Client: A glycine sits within the helical stretch at this site, with no side chain to cover its backbone. It belongs to the target, an ABM domain-containing protein from Actinomycetes: MTTVHIENTVEDFDTWKANFDKYERFRAEQGVQSYRVSRSVTEPNEVLIALEFRDETAARAFLPKLGQIMNSPQAQAQLVRHSVPRLYAVVTERVPSAAG

The starting design is a 73-residue minibinder: MKALARRARELIRKYGPEKGLERWFEELRGRPLSPEEKQEVFETLAELAEVEGPKDRRVLRIIDRMLEYFYAQ

Here is the predicted structure of the unmutated complex.
């Protein structure tokens, strides 16, 4: 698994999220296995996005497509700023168990 | 007409994928691009990553540098 990690500052979370949600089919088609959208508990317009891909090849193929989306008029209307997307190789993903 | 994408293909045809893409990046650096031109650049990089990326890691490295540059714009 390879994670694409993005940090956004948005103008209005609900408006940004509505536009983000329009890409659900596109994410599935491009090989996003799962994803998490989180917002800062103290700064509600600070958003973290983690998209999970099968491997680095799939994640890298998505980066130019993500660039097209983030550069669109709809995205630019809500993006105050954003990080350069960063890729991480998933080493461990687990639910801890007290039994052992 | 997609003038930037046509230019990229011309350079790649003339100099090969690695040198052509490097020359294309040099032509684009420091040039103010419209949102439409940036869309064209991202689209072209997506195509090149799929076609040339598996064949040559030097091409992937140049594409990654270009993505980082244009994401920061």
């Amino acid at each position: 698994m390879t994670t694409v990690h993005i940090e956004n500052t948005v103008e209005d979370f609900d408006t940004w999220k509505a536009n983000f949600d329009k890409y659900e089919r596109f994410r599935a088609e491009q090989g996003v296995q799962s994803y998490r959208v989180s917002r800062s508990v103290t700064e509600p317009n600070e958003v973290l996005i983690a998209l999970e891909f099968r491997d680095e090849t799939a994640a890298r193929a998505f980066l130019p497509k993500l660039g097209q989306i983030m550069n669109s008029p709809q995205a630019q209307a809500q993006l105050v700023r954003h990080s350069v997307p960063r890729l991480y190789a998933v080493v461990t993903e687990r639910v801890p168990s007290a039994a052992g | 007409m997609k003038a930037l994408a046509r230019r990229a293909r011309e350079l790649i045809r003339k100099y090969g994928p690695e040198k052509g893409l490097e020359r294309w990046f040099e032509e684009l650096r420091g040039r103010p691009l419209s949102p439409e031109e940036k869309q064209e650049v991202f689209e072209t990089l997506a195509e090149l990553a799929e076609v040339e990326g598996p064949k040559d890691r030097r091409v992937l490295r140049i594409i990654d540098r270009m993505l980082e540059y244009f994401y920061a714009q």

How do they meet?

Consultant: All structures and binding changes here are computed, and none is confirmed by measurement. Binder F42 and Y71, from helices 3 and 4, both rest against that glycine, target G67. Helix 3 also meets target P64, Q68 and N71, while helix 4 reaches target R60 and the region around V84.

Client: How does the binder mutation G30R affect the thermodynamic favourability of binding?

Consultant: It is predicted to go down. G30, in binder helix 2, has no lasting contact with the target, and the mutant has no reliable placement. Replacing glycine can restrict a backbone, but the contacts don't explain this result. The starting design remains our reference, the best so far.

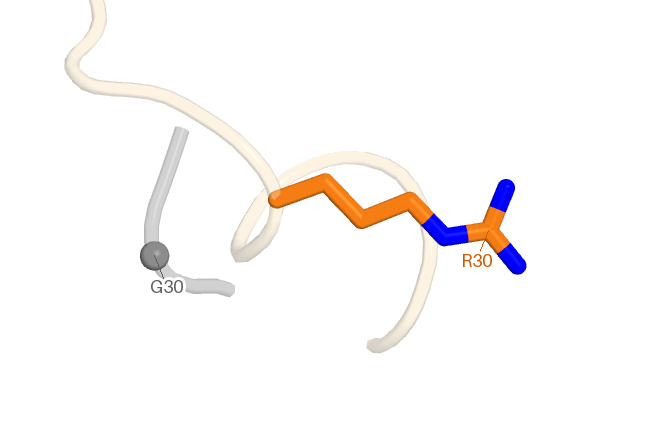
G30R overlaid on the earlier pose, with the old residue gray and the new one orange; target residues, otherwise blue, are too distant to appear. In every panel, a dashed line is a polar contact in that particular model; the discussion ignores those that don't recur across predictions.

Client: Would Q39S/E43Y be a step backward?

Consultant: Yes, predicted binding worsens. In binder helix 3, Q39 lies against target Q68 and hydrogen-bonds to its backbone, while E43 only grazes it. The mutant's binding mode is uncertain. Serine may be too short to keep that bond, but the bulky tyrosine could also be responsible.

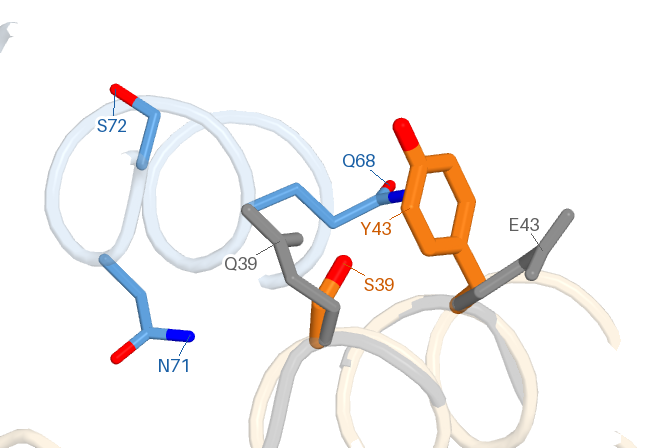
Q39S/E43Y overlaid on the earlier pose, beside target Q68, N71 and S72.

Client: With P35R, would the binder hold the target more firmly?

Consultant: Yes, more firmly in the prediction. Position 35, in helix 3, keeps its backbone hydrogen bond to target N71, and arginine adds packing against target N71 and P73. Its longer reach probably covers surface that proline cannot. Elsewhere, binder E50 gains a salt bridge to target K65. This mutant becomes the reference.

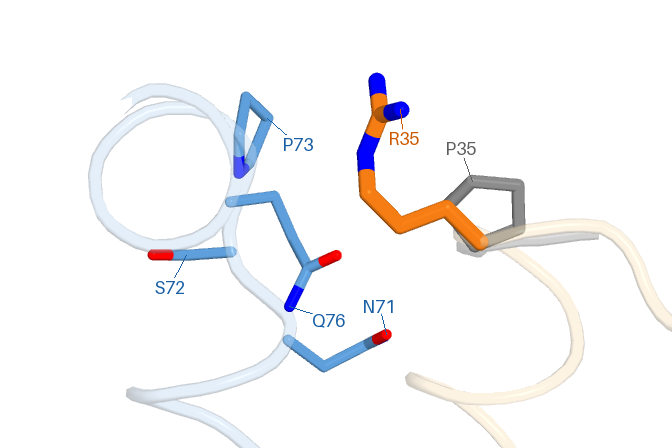
P35R with target N71, S72, P73 and Q76.

Client: Characterise the effect of E43N/D64Y on binding.

Consultant: Strongly unfavourable: modelled binding suffers, and no dependable complex emerges. Binder E43 only brushes target Q68, but D64 in helix 4 forms a salt bridge with target R60. Tyrosine cannot supply that negative charge, which is a plausible cause, though the two mutations aren't separated.

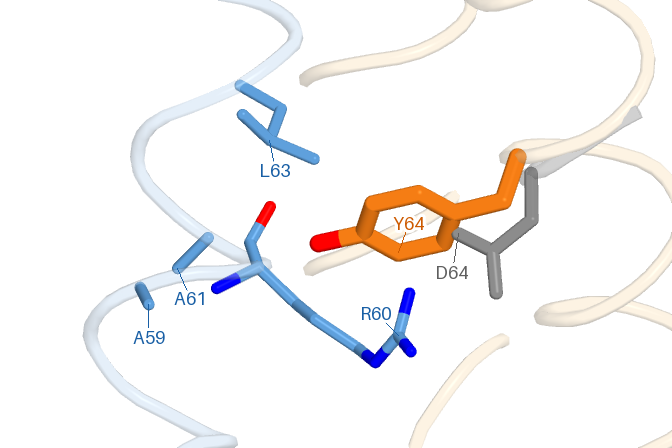
D64Y overlaid on the earlier pose, near target A59, R60, A61 and L63.

Client: Tell me whether K38L/F42R/E43S/L45D affects binding.

Consultant: It seems to: predicted binding weakens greatly, with no clear docking position. In the reference, binder K38, E43 and L45 lightly touch target N71, Q68 and P64 respectively, while F42 presses against target G67, Q68 and N71. Putting charges in place of two hydrophobic residues probably spoils this face of helix 3.

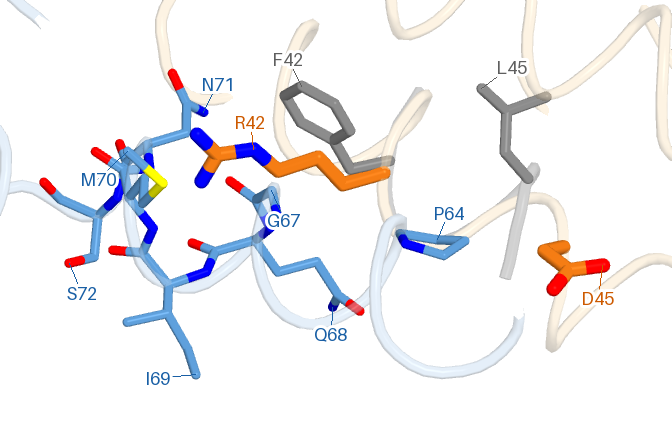
F42R/L45D overlaid on the earlier pose, with target P64 and G67 through S72.

Client: Can K38R/Q39E be regarded as beneficial for engaging the target?

Consultant: Yes, it is predicted to be highly beneficial. Where binder K38 only skims target N71, R38 packs against it and makes a hydrogen bond, plausibly helped by its broad, donor-rich guanidinium group. Binder E39 gives up glutamine's hydrogen bonds to target N71 and the Q68 backbone, but lies against both residues. Binder E43 settles onto target Q68, and binder R35 loses its backbone bond to target N71. Neither mutation can take sole credit, and both enter the reference.

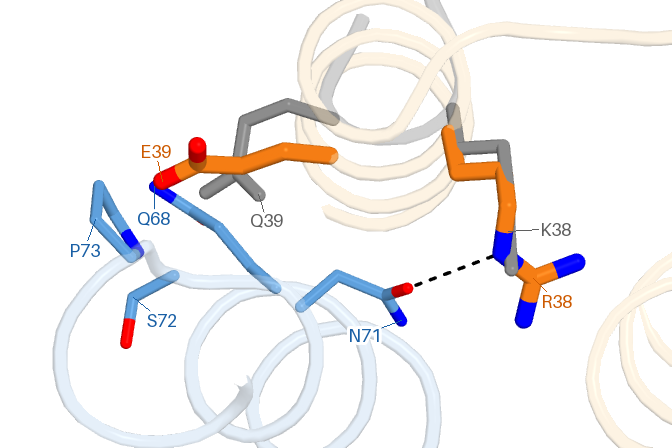
K38R/Q39E with target Q68, N71, S72 and P73.

Client: What does R38Q/L45A do to the favourability of binding?

Consultant: It goes down sharply in the prediction, leaving the pose unresolved. Glutamine is shorter than arginine and uncharged, so it may not reproduce binder R38's bond and packing with target N71. Alanine also trims binder L45, which hardly touches target P64 but might support the binder's own fold.

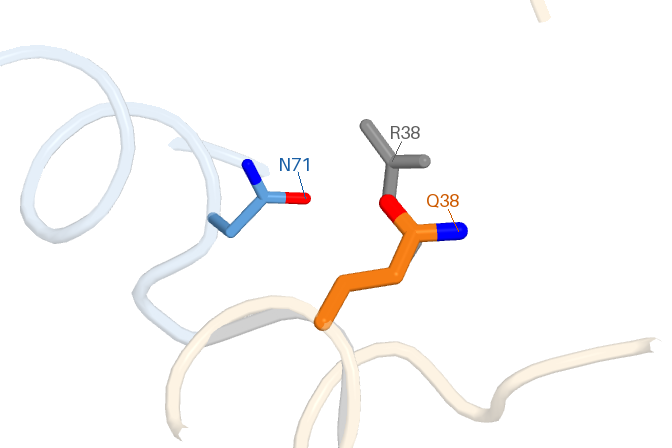
R38Q overlaid on the earlier pose, beside target N71.

Client: Would R57K set this binder back?

Consultant: No, the prediction is more like standing still. Neither side chain at this helix 4 position makes steady contact with the target, and the positive charge is preserved. The reference keeps R57.

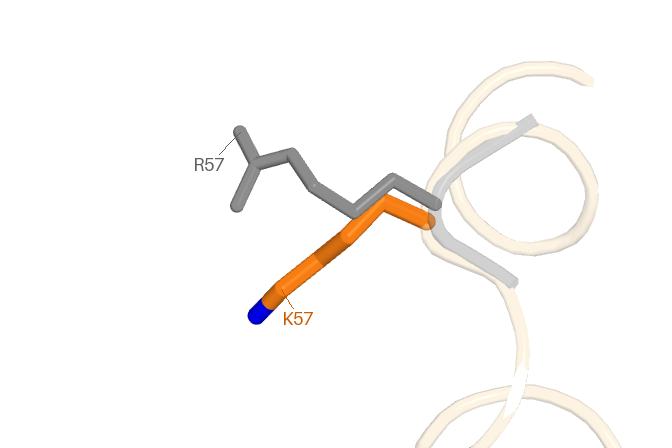
R57K, with no target residue near enough to draw.

Client: Would K14R/G30R/A49S/R57K give a firmer hold on the target?

Consultant: Yes, a firmer hold is expected, and all four join the reference. They sit in helices 1, 2, 3 and 4 respectively, and none contacts the target consistently before or after. Binder Y71 does gain packing against target L63, so the effect may be indirect. G30R alone fares worse in the starting design and R57K alone is neutral, so the gain can't be assigned to any one mutation.

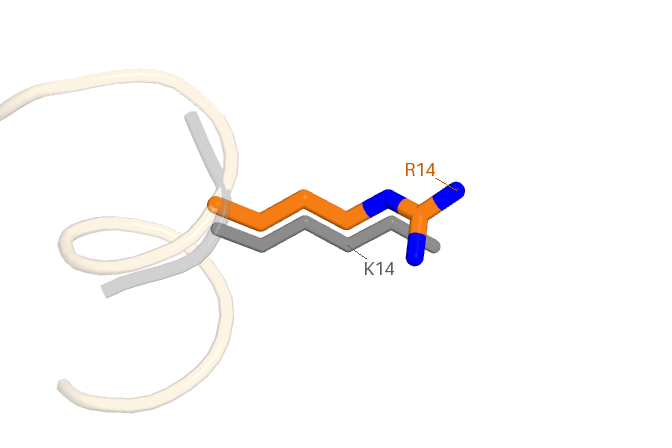
K14R, with no target residue within drawing distance.

Client: How would you characterise E52L/K55E/M66L/A72L?

Consultant: Very unfavourable: computed binding suffers. Binder positions 52 in helix 3 and 66 in helix 4 stay off the target, E55 just reaches target T57, and L72 packs against target V84, which alanine only grazes.

Other contacts shift too. Binder R35 regains its backbone bond to target N71, and binder L45 and A46 settle on target P64 and K65. Meanwhile binder R35, E39 and Y71 lose packing with target Q76, N71 and L63 respectively. The binder may sit differently, and added contacts need not mean a better fit.

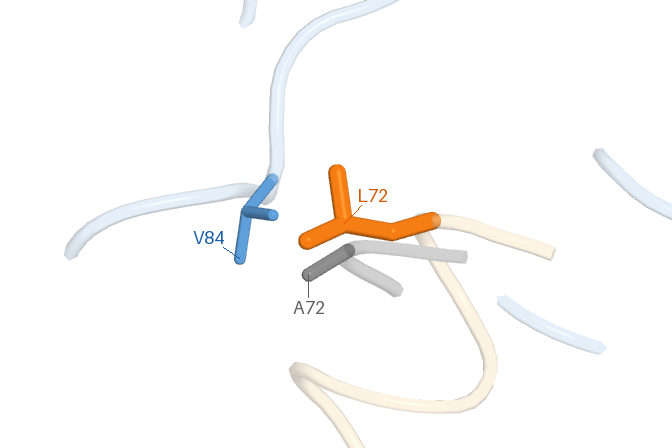
A72L beside target V84.

Client: Does E39L/L45V/D64P/E68M affect how the binder binds?

Consultant: It seems to: predicted binding weakens severely, and the mutant can't be placed with confidence. In the reference, binder D64 and E68 in helix 4 form salt bridges with target R60 and R86. Both charges disappear, and proline may distort the helix. Changing binder E39, which rests on target N71, and L45, at the edge of target P64, may contribute.

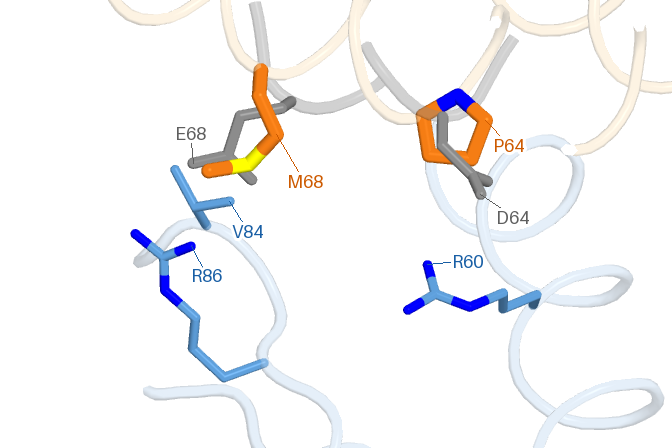
D64P/E68M overlaid on the earlier pose, with target R60, V84 and R86.

Client: Can F42V be counted as beneficial?

Consultant: No, it is predicted to be very detrimental. Binder F42 spreads across target G67, Q68 and N71, whereas the valine mutant finds no convincing pose. A short, branched side chain probably cannot fill the space above the glycine.

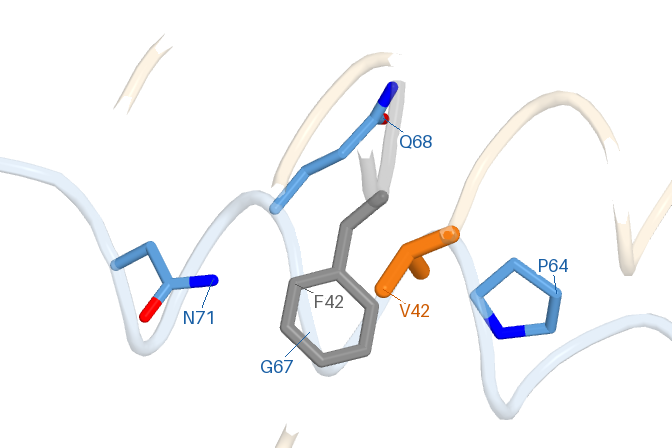
F42V with target P64, G67, Q68 and N71.

Client: How does the favourability of binding respond to F42A?

Consultant: It falls steeply in the model, again without a trustworthy pose. Alanine suits helices better than valine does, so the shared problem is more likely the loss of the ring lying over target G67.

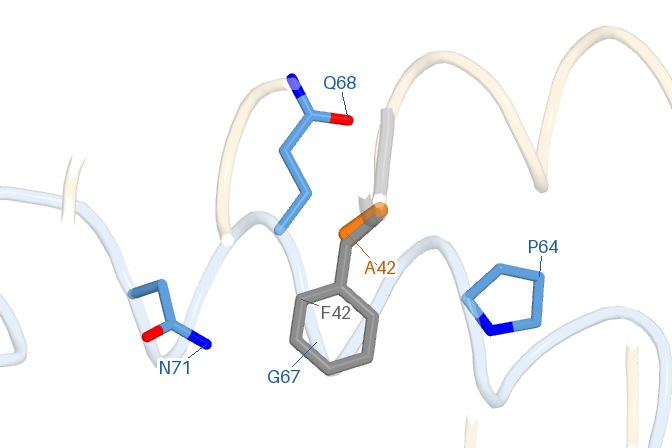
F42A overlaid on the earlier pose, with target P64, G67, Q68 and N71.

Client: Would Y71D be a step backward?

Consultant: Yes, predicted binding worsens greatly, and the bound arrangement becomes uncertain. Binder Y71, in helix 4, hydrogen-bonds to the backbone of target L63 and G67 and packs against both, as well as target V84 and P85. Aspartate presumably lacks the reach for those bonds and brings a charge to a largely nonpolar patch.

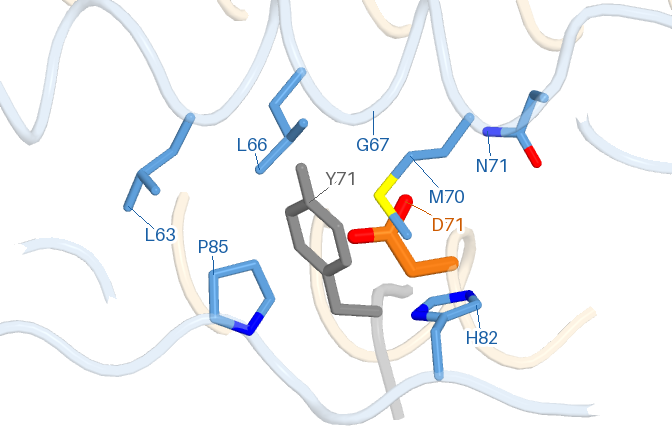
Y71D among target L63, L66, G67, M70, N71, H82 and P85.

Client: With E68I, would the binder hold on more firmly?

Consultant: No, far less firmly, according to the prediction. Binder E68's salt bridge to target R86 gives way to a glancing contact between isoleucine and target V84, and binder Y71 loses its packing on target L63. Despite the valine nearby, this position appears better served by a charge partner for the arginine.

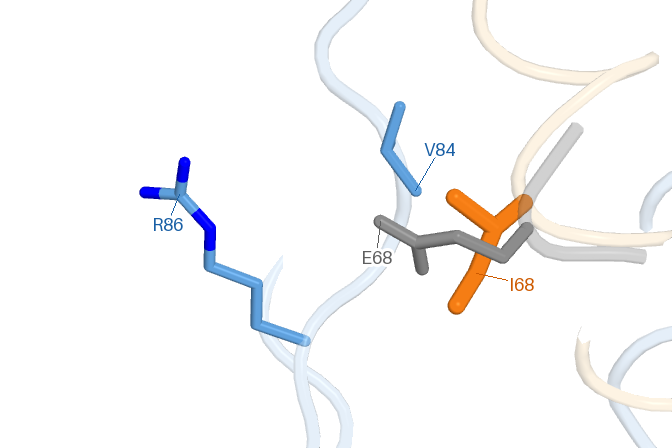
E68I with target V84 and R86.

Client: Characterise the effect of R38K/F42Y/E50I/Y71M.

Consultant: Markedly unfavourable: predicted binding suffers, with no well-defined complex. Isoleucine cannot keep binder E50's salt bridge to target K65, and methionine lacks binder Y71's ring and hydroxyl. Lysine may weaken the contact with target N71, while F42Y adds a hydroxyl to the ring over target G67. Their separate costs are unknown.

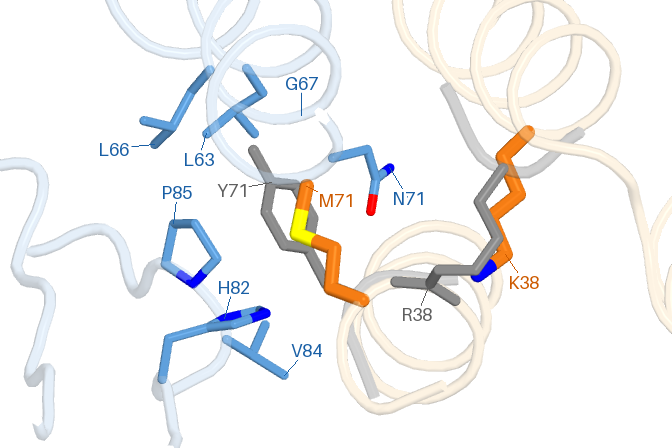
R38K/Y71M with target L63, L66, G67, N71, H82, V84 and P85.

Client: Tell me whether R35E makes a difference to binding.

Consultant: It seems to: modelled binding weakens a great deal, and the placement is unreliable. In the reference, binder R35 hydrogen-bonds to the backbone of target N71 and lies along target N71, P73 and Q76. Glutamate is shorter, oppositely charged and unable to donate a side-chain hydrogen bond, any of which could matter.

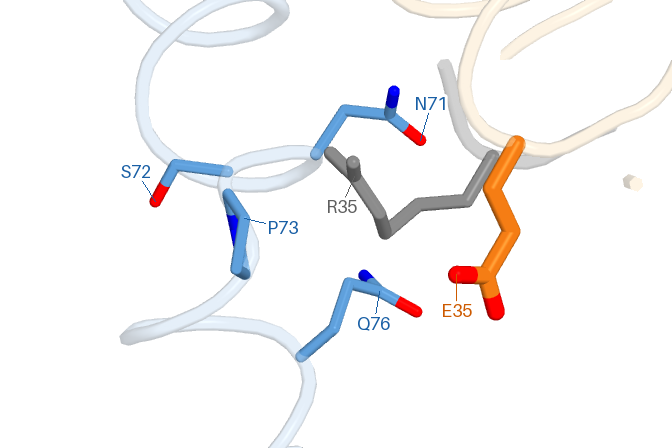
R35E with target N71, S72, P73 and Q76.

Client: Can F42L be regarded as beneficial for engagement?

Consultant: No, it is computed to be highly detrimental, with no settled pose. Leucine is hydrophobic and fairly large, yet fares poorly like valine and alanine. That suggests the contact with target G67, Q68 and N71 depends on phenylalanine's broad, flat ring.

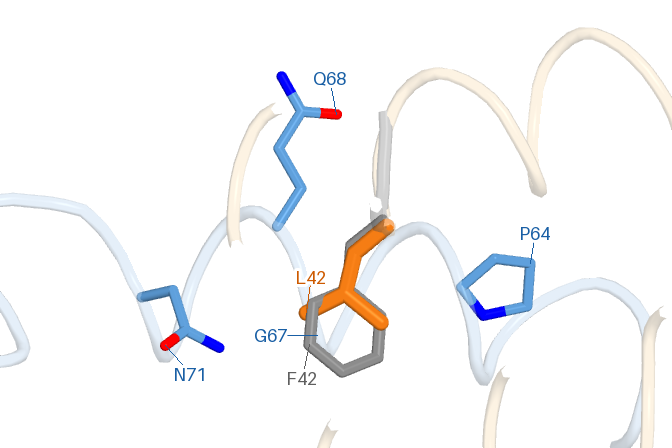
F42L overlaid on the earlier pose, with target P64, G67, Q68 and N71.

Client: Which design comes out best overall?

Consultant: The one carrying K14R/G30R/P35R/K38R/Q39E/A49S/R57K. It is predicted to bind far better than the start, with a confidently modelled interface. Its sequence is: MKALARRARELIRRYGPEKGLERWFEELRRRPLSREEREEVFETLAELSEVEGPKDKRVLRIIDRMLEYFYAQ

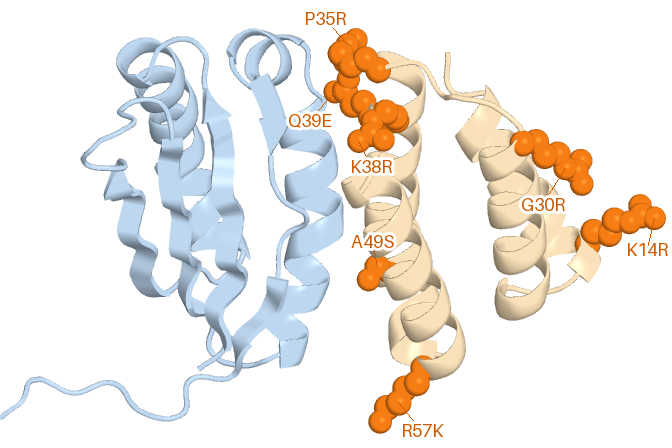
The whole final complex, with the target pale blue, the binder pale orange and side chains that differ from the start as orange spheres.

Client: So what does this target want from a binder?

Consultant: The predictions favour two aromatic rings around target G67: phenylalanine at binder position 42, and at 71 a tyrosine that also bonds to the target's backbone. Binder A46 and L67 add nonpolar packing on target P64. Around target N71, they favour long hydrogen-bond donors, R35 and R38, the latter introduced together with E39, while binder E43 rests on target Q68.

They also favour acidic binder residues at 50, 64 and 68, facing target K65, R60 and R86. The evidence is cleanest for E68, since the other two change only alongside further mutations.

The predictions argue against smaller aliphatic side chains at binder position 42, aspartate at 71, glutamate at 35, and trading the salt bridge at 68 for a hydrophobic contact. Mutations away from the interface accompany both gains and losses, so they are best judged in the sequence that will carry them.